An arginine on a β-strand, with other arginines around it, marks the binding site on the Activator of Hsp90 ATPase homologue 1/2-like C-terminal domain-containing protein from Tessaracoccus. The binder is a nanobody. All structures and binding outcomes here come from computer modelling, with nothing measured in the laboratory.

Target: MQTADPAADLTNLEVSLAVHKPLADVWSALMTPPGNEALLGTGGRLGSKGDDWRATDGSYGVTRSFHPMEQIRFSWHADGEAPRTVVDLRLSDQDGHTRLDLAQDRLPVDADLDALSSHWEDALTRLADLA

Starting nanobody: QVQLVESGGGLAKPGGSLRLSCVATGTLFRIDIMGWYRQAPGKDRELVAEITSNGSTYYADSVKGRFTISRDDAKNAVYLQMSDLKSEDTAVYYCNIDEESDTDPADPPRYYWGQGTRVTVSS

That arginine is target R64. Numbering runs sequentially along each chain, without an antibody numbering scheme. Each trial makes substitutions in the incumbent, the best nanobody so far, and is compared with it.

## Trial 1

Problem: What does P109V do in the nanobody's CDR3 loop?

Solution: Predicted binding is greatly reduced. P109 rests against target R73 and V86, whereas valine keeps only R73. Binder I33 also loses target V62, and binder S56 its hydrogen bond to target D52. Proline's ring restricts the backbone, so it may hold the loop in a useful shape.

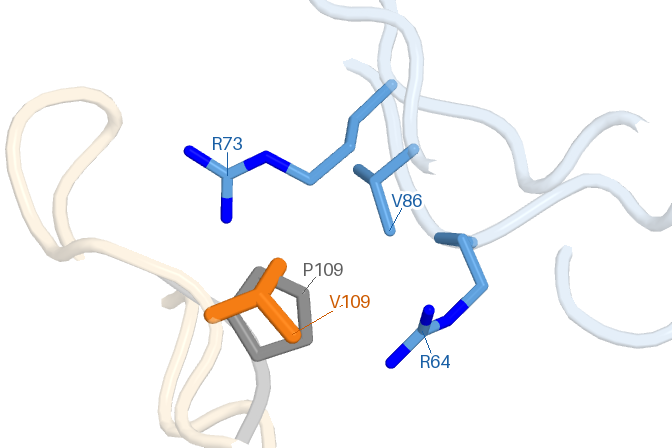
P109V near target R64, R73 and V86, with the old side chain gray, the new one orange and target residues blue. These views use one predicted model apiece and draw its polar contacts as dashes; only those that persist from model to model count as bonds in the text.

## Trial 2

Problem: How does Y58N/Y111G, in CDR2 and CDR3, fare?

Solution: Predicted binding is essentially unchanged, and the incumbent stays. Y58 hydrogen-bonds to target D52 and lies against D52, R54 and Y60. Asparagine bonds to R54 instead and still touches Y60. Glycine gives up nearly all of Y111's contact with target R106. The substitutions could each be neutral, or could cancel.

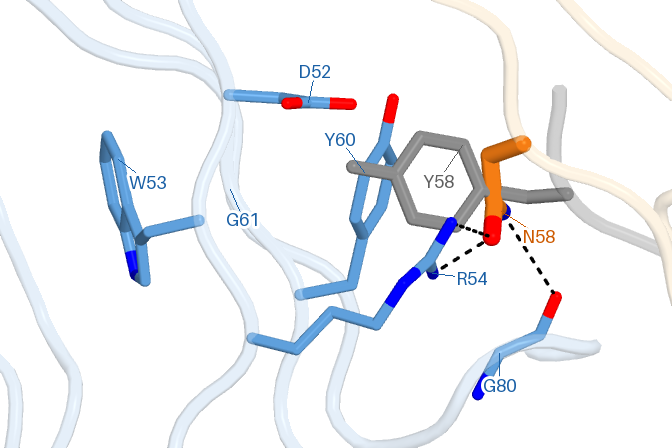
Y58N beside target D52, R54 and Y60.

## Trial 3

Problem: What follows from D32W/Y58Q, in CDR1 and CDR2?

Solution: The variant ranks far lower. The model cannot place it reliably, so its contacts are unknown. Tryptophan removes the charge behind D32's salt bridge to target R64, and glutamine removes the ring lying against target D52, R54 and Y60. Either could be responsible.

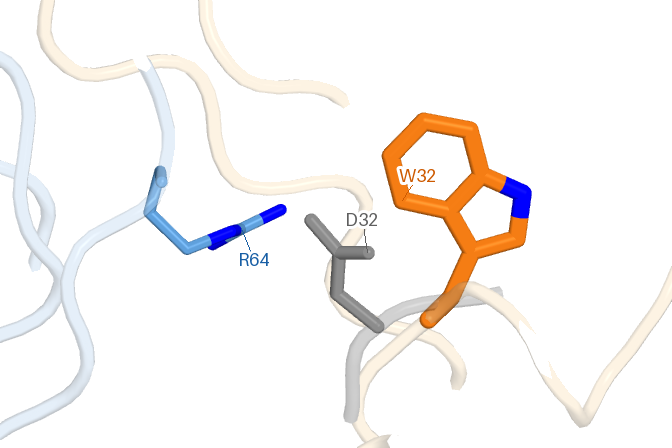
D32W near target R64, with the variant laid onto the earlier design's pose.

## Trial 4

Problem: How does the single substitution Y58I compare?

Solution: Predicted binding is reduced. Isoleucine still touches target D52 and Y60, but loses tyrosine's hydrogen bond to D52 and its contact with R54. A purely hydrocarbon side chain probably suits this polar patch poorly.

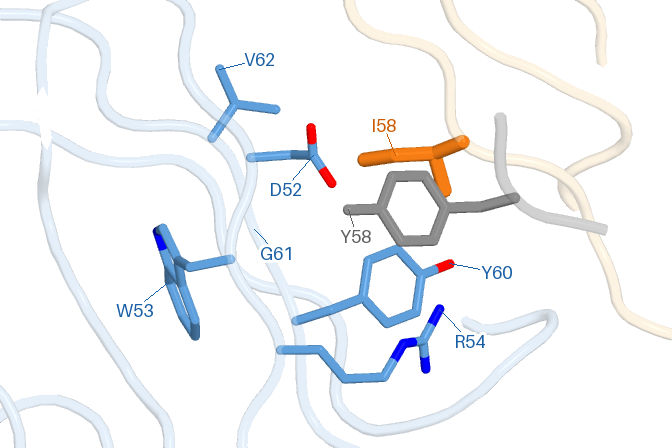
Y58I among target D52, R54, Y60 and V62.

## Trial 5

Problem: What is the effect of N54S/E100D, in CDR2 and CDR3?

Solution: The pair ranks about level with the incumbent, which stays. Serine loses N54's hydrogen bond to the target G50 backbone and only grazes G50 and D52. E100 forms salt bridges with target R64 and R73. The shorter aspartate keeps R73, lets go of R64 and adds a backbone hydrogen bond with target K49. Keeping the negative charge may be what makes the shortening tolerable.

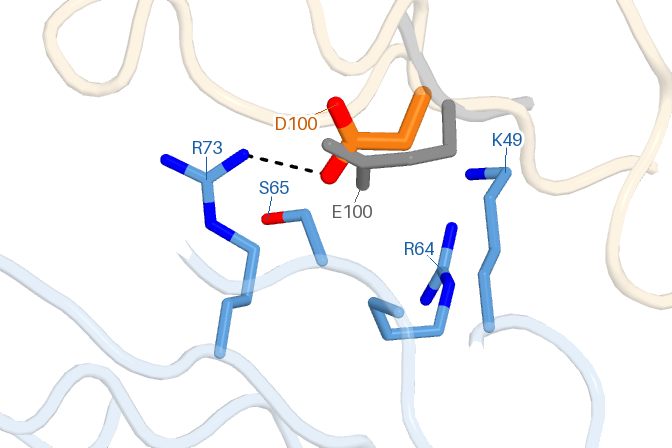
E100D near target K49, R64 and R73.

## Trial 6

Problem: What happens with E100T?

Solution: This variant ranks far lower, and no dependable binding pose emerges. Threonine is short and neutral, so it cannot reproduce glutamate's salt bridges to target R64 and R73. Together with the aspartate variant, this suggests that position 100 needs an acid.

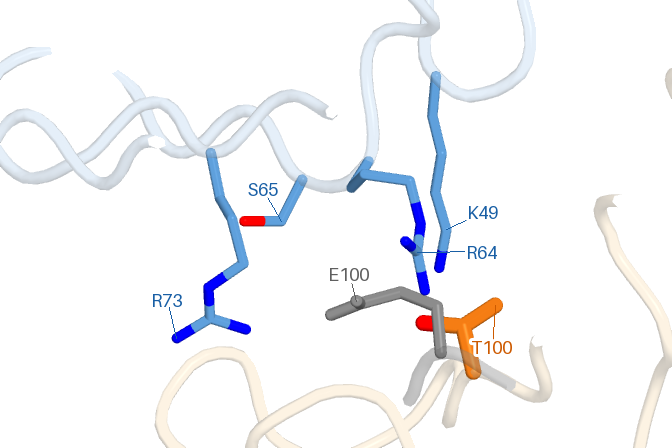
E100T with target K49, R64, S65 and R73.

## Trial 7

Problem: How does S56G/P105D, in CDR2 and CDR3, turn out?

Solution: Predicted binding is sharply reduced, and the pose is too uncertain to read. Glycine removes the hydroxyl of S56, which hydrogen-bonds to target D52. P105 sits against target H67 and Q71, with backbone hydrogen bonds to Q71 and R73, and aspartate replaces its rigid ring with a charge. Both substitutions could loosen their loops, but their effects cannot be separated.

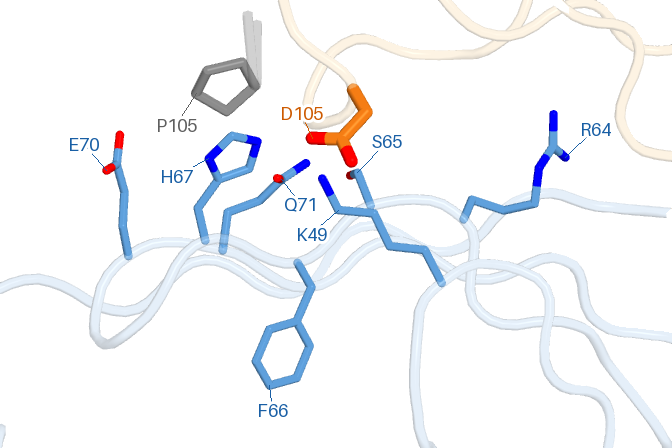
P105D near target H67, E70 and Q71, with the variant laid onto the earlier design's pose.

## Trial 8

Problem: What does E50L do in CDR2?

Solution: The design ranks far below the incumbent, with no trustworthy placement on the target. Binder E50 touches and hydrogen-bonds to target H77 and forms a salt bridge with R84. Leucine offers similar bulk without either polar interaction, so the carboxylate is probably what counts.

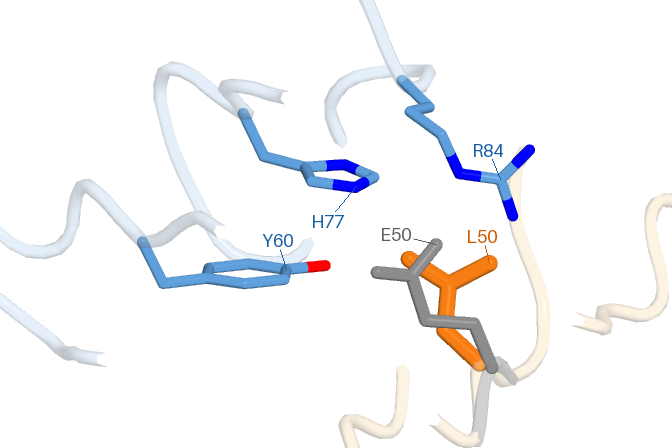
E50L near target Y60, H77 and R84, with the variant laid onto the earlier design's pose.

## Trial 9

Problem: Where does D32Y/P105H, in CDR1 and CDR3, rank?

Solution: It ranks much lower. Tyrosine trades D32's salt bridge to target R64 for contact with K49 and G50, while histidine keeps P105's partners. The pose shifts, and binder I33 and D98 no longer lie against target R64. This casts suspicion on the loss of D32, though the pair cannot establish it.

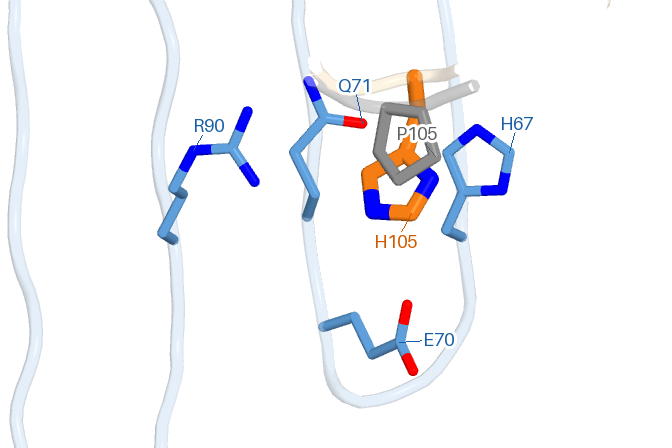
P105H beside target H67, E70 and Q71.

## Trial 10

Problem: What does Y58N do by itself?

Solution: Predicted binding is improved, and this variant becomes the incumbent. Asparagine gives up tyrosine's bond to target D52 but hydrogen-bonds to R54 and Y60, still resting against Y60. Elsewhere, binder T52 meets target V62, and binder Y94 meets target A4. A compact amide that both donates and accepts hydrogen bonds seems to suit this patch. By inference, Y111G offset this gain in trial 2.

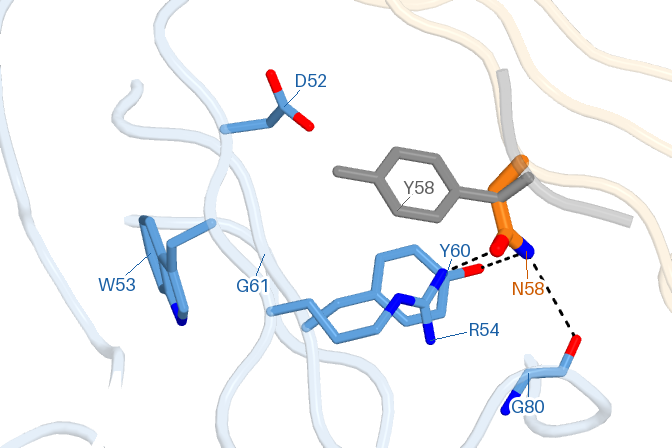
Y58N among target D52, R54, Y60 and G80.

## Trial 11

Problem: How does N58I/D107E, in CDR2 and CDR3, compare?

Solution: The pair ranks lower. Isoleucine retains contact with target Y60 but cannot make asparagine's hydrogen bonds to R54 and Y60. E107 preserves D107's backbone hydrogen bond to target R73. Trial 4 makes isoleucine the likelier cause, although D107E is not tested alone.

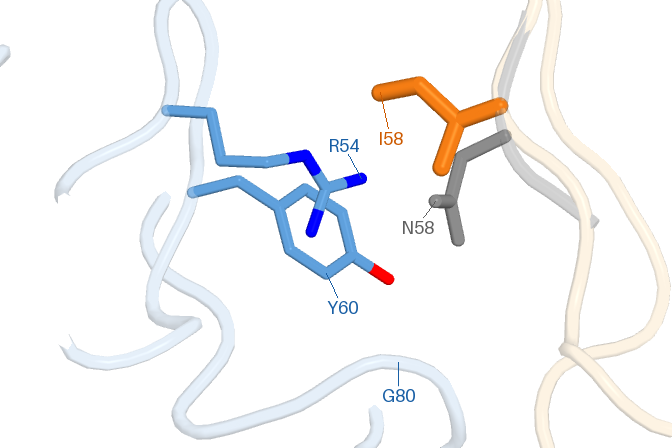
N58I near target R54, Y60 and G80.

## Trial 12

Problem: What comes of D107Y?

Solution: Predicted binding is reduced. The backbone hydrogen bond to target R73 survives. Binder Y111 gains contact with target A7, while binder Y94 loses target A4. These contacts do not explain the result well, though losing negative charge near an arginine-rich surface may contribute.

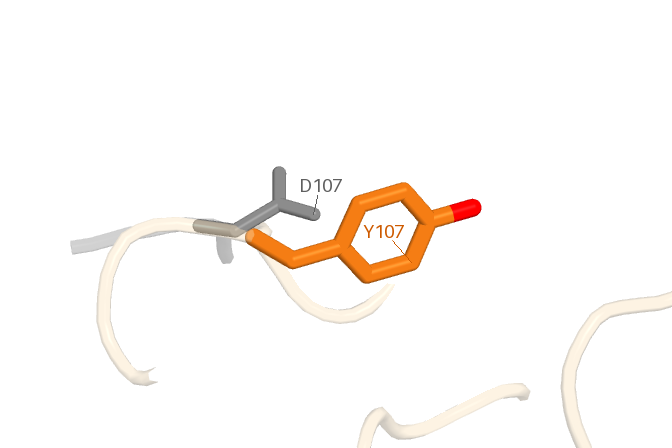
D107Y, with no target residue close enough to be drawn.

## Trial 13

Problem: How does P109V fare now that the nanobody carries N58?

Solution: It ranks below the incumbent. Valine touches both target R73 and V86, as proline does, but the backbone hydrogen bond to R106 disappears. Binder D32 and D98 stop packing against target R64, and D98 against R84. Since V86 contact is retained this time, altered loop shape is the more consistent explanation.

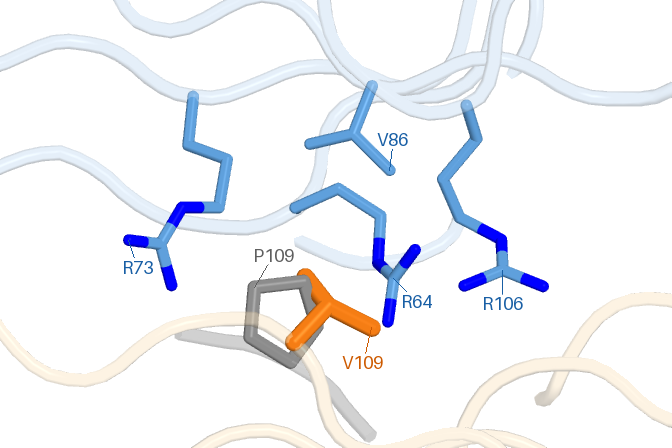
P109V with target R64, R73, V86 and R106.

## Trial 14

Problem: What is the effect of I33Y in CDR1?

Solution: Predicted binding is heavily reduced, and the model finds no convincing pose. I33 nestles among target V62, R64 and R84, where a compact aliphatic group can meet the valine and the arginines' hydrocarbon stems. Tyrosine is probably too large for that space.

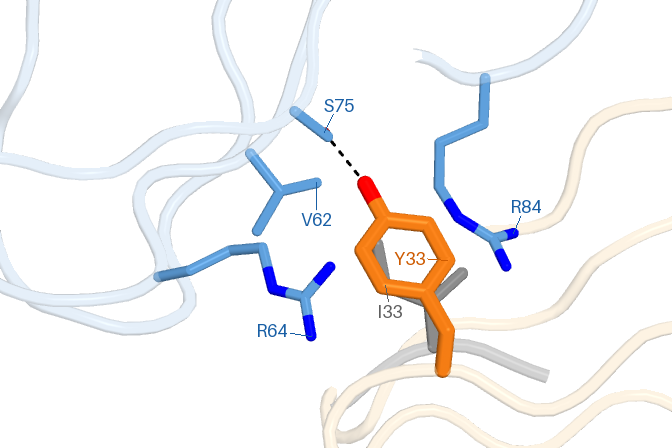
I33Y near target V62, R64 and R84, with the variant laid onto the earlier design's pose.

## Trial 15

Problem: What does T52W do in CDR2?

Solution: The variant ranks lower. Tryptophan touches target V62, as threonine does, but binder I33 loses V62 and binder D32 stops packing against target R64. The large ring may crowd these neighbours out of position.

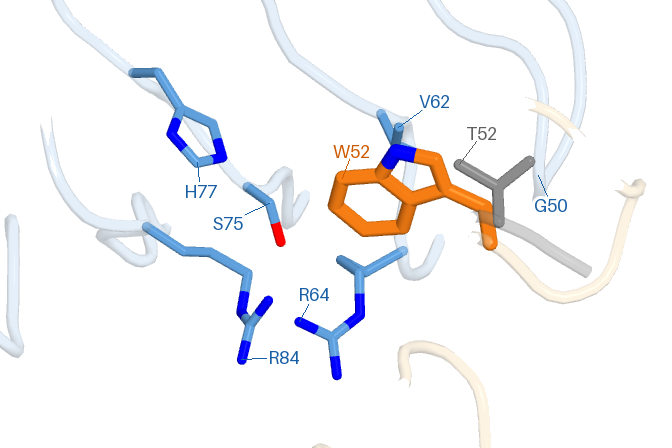
T52W near target G50, V62, R64 and R84.

## Trial 16

Problem: How does T52S/N54K, both in CDR2, turn out?

Solution: Predicted binding is improved, making this the new incumbent. Serine keeps threonine's contact with target V62. N54 hydrogen-bonds to target D51 and the G50 backbone. Lysine instead forms a salt bridge with D51 and hydrogen bonds to S48 and the K49 backbone, while still lying against G50. Its reach and positive charge plausibly suit this acidic spot, but the credit belongs to the pair.

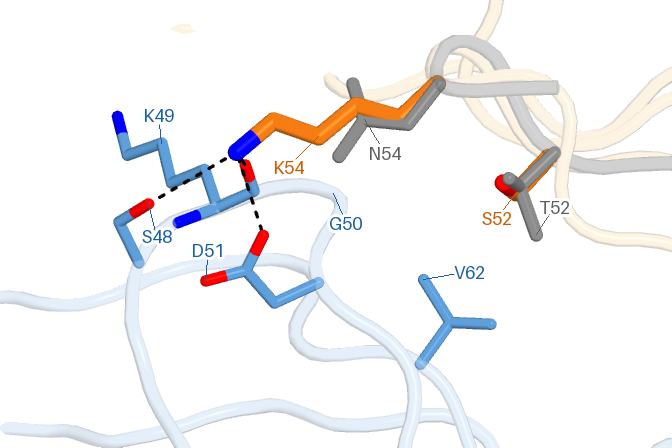
T52S/N54K beside target S48, K49, G50, D51 and V62.

## Trial 17

Problem: What happens with P109V/Y111S, both in CDR3?

Solution: The design ranks lower. Valine keeps target R73 and V86 and gains a backbone hydrogen bond to R106. Serine replaces Y111's packing against target R106 with a hydrogen bond. Binder E46 also approaches the like-charged target E81. The added bonds bring no net benefit, perhaps because loop rigidity and side-chain bulk are lost, though neither cause is isolated here.

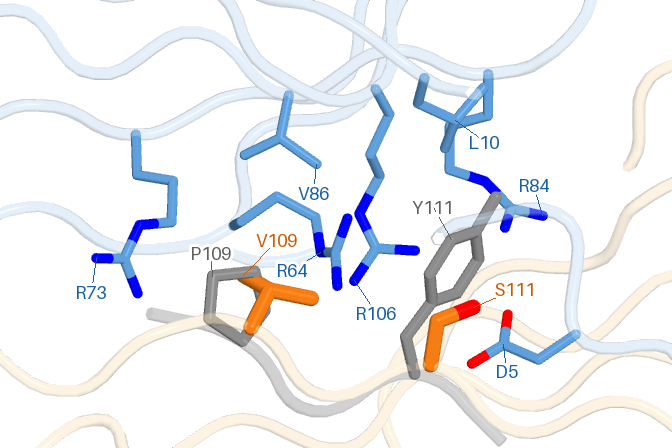
P109V/Y111S near target R73, R84, V86 and R106.

## Trial 18

Problem: What follows from R30S/Y111L, in CDR1 and CDR3?

Solution: This variant ranks higher and becomes the incumbent. R30 hydrogen-bonds to the target R64 backbone but puts a positive charge near target K49. Serine gives up that bond and only brushes K49, which now forms a salt bridge with binder D32. Leucine maintains tyrosine's packing against target R106. Relief of charge repulsion is a plausible reason, though either substitution may contribute.

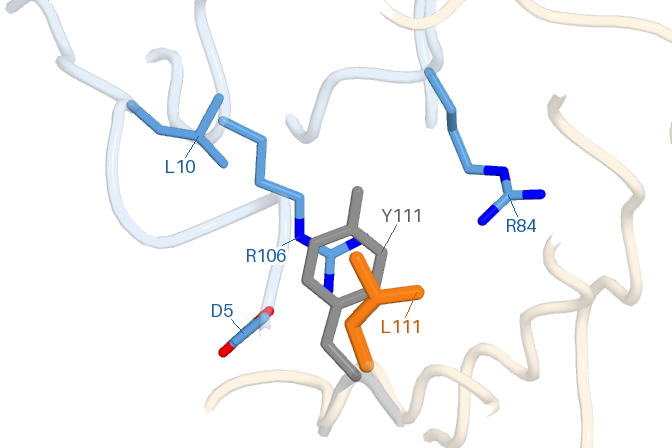
Y111L near target D5, L10, R84 and R106.

## The resulting design

The best design overall is that of trial 18, carrying R30S/T52S/N54K/Y58N/Y111L. It ranks far higher than the starting nanobody, and its interface is modelled with confidence.

Final nanobody: QVQLVESGGGLAKPGGSLRLSCVATGTLFSIDIMGWYRQAPGKDRELVAEISSKGSTNYADSVKGRFTISRDDAKNAVYLQMSDLKSEDTAVYYCNIDEESDTDPADPPRLYWGQGTRVTVSS

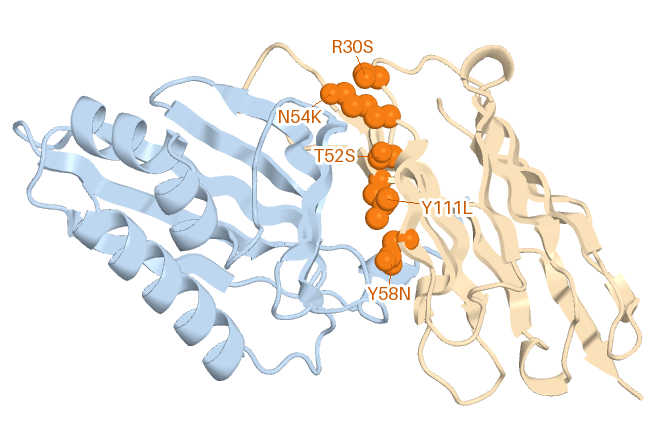
The whole final complex, target pale blue and binder pale orange, with side chains that differ from the start as orange spheres.

## What this target wants

The predictions favor acidic side chains facing the target's basic surface. Binder D32 pairs with target K49 and R64, binder E50 with target R84, and binder E100 with target R64 and R73. Single substitutions support the acids at 50 and 100 most directly. Binder D98, meeting target R64, R84 and R106, and binder D102, meeting target K49, extend this network but are untested.

Among those charges, the predictions favor compact residues, with I33 and a small side chain at binder position 52 against target V62. In CDR3 they favor keeping P109 against target R73 and V86, along with D107 and, less certainly, P105. Binder position 111 appears to need enough bulk to lie against target R106, as leucine or tyrosine does.

In CDR2, asparagine at 58 is preferred for hydrogen bonding to target R54 and Y60. Lysine at 54 facing target D51 and serine at 30 near target K49 also belong to higher-ranking designs, though each arrives with another substitution.

The modelling argues against neutralizing the acids at binder positions 50 and 100, placing large aromatics at 33 or 52, and using tyrosine at 107, isoleucine at 58 or valine at 109.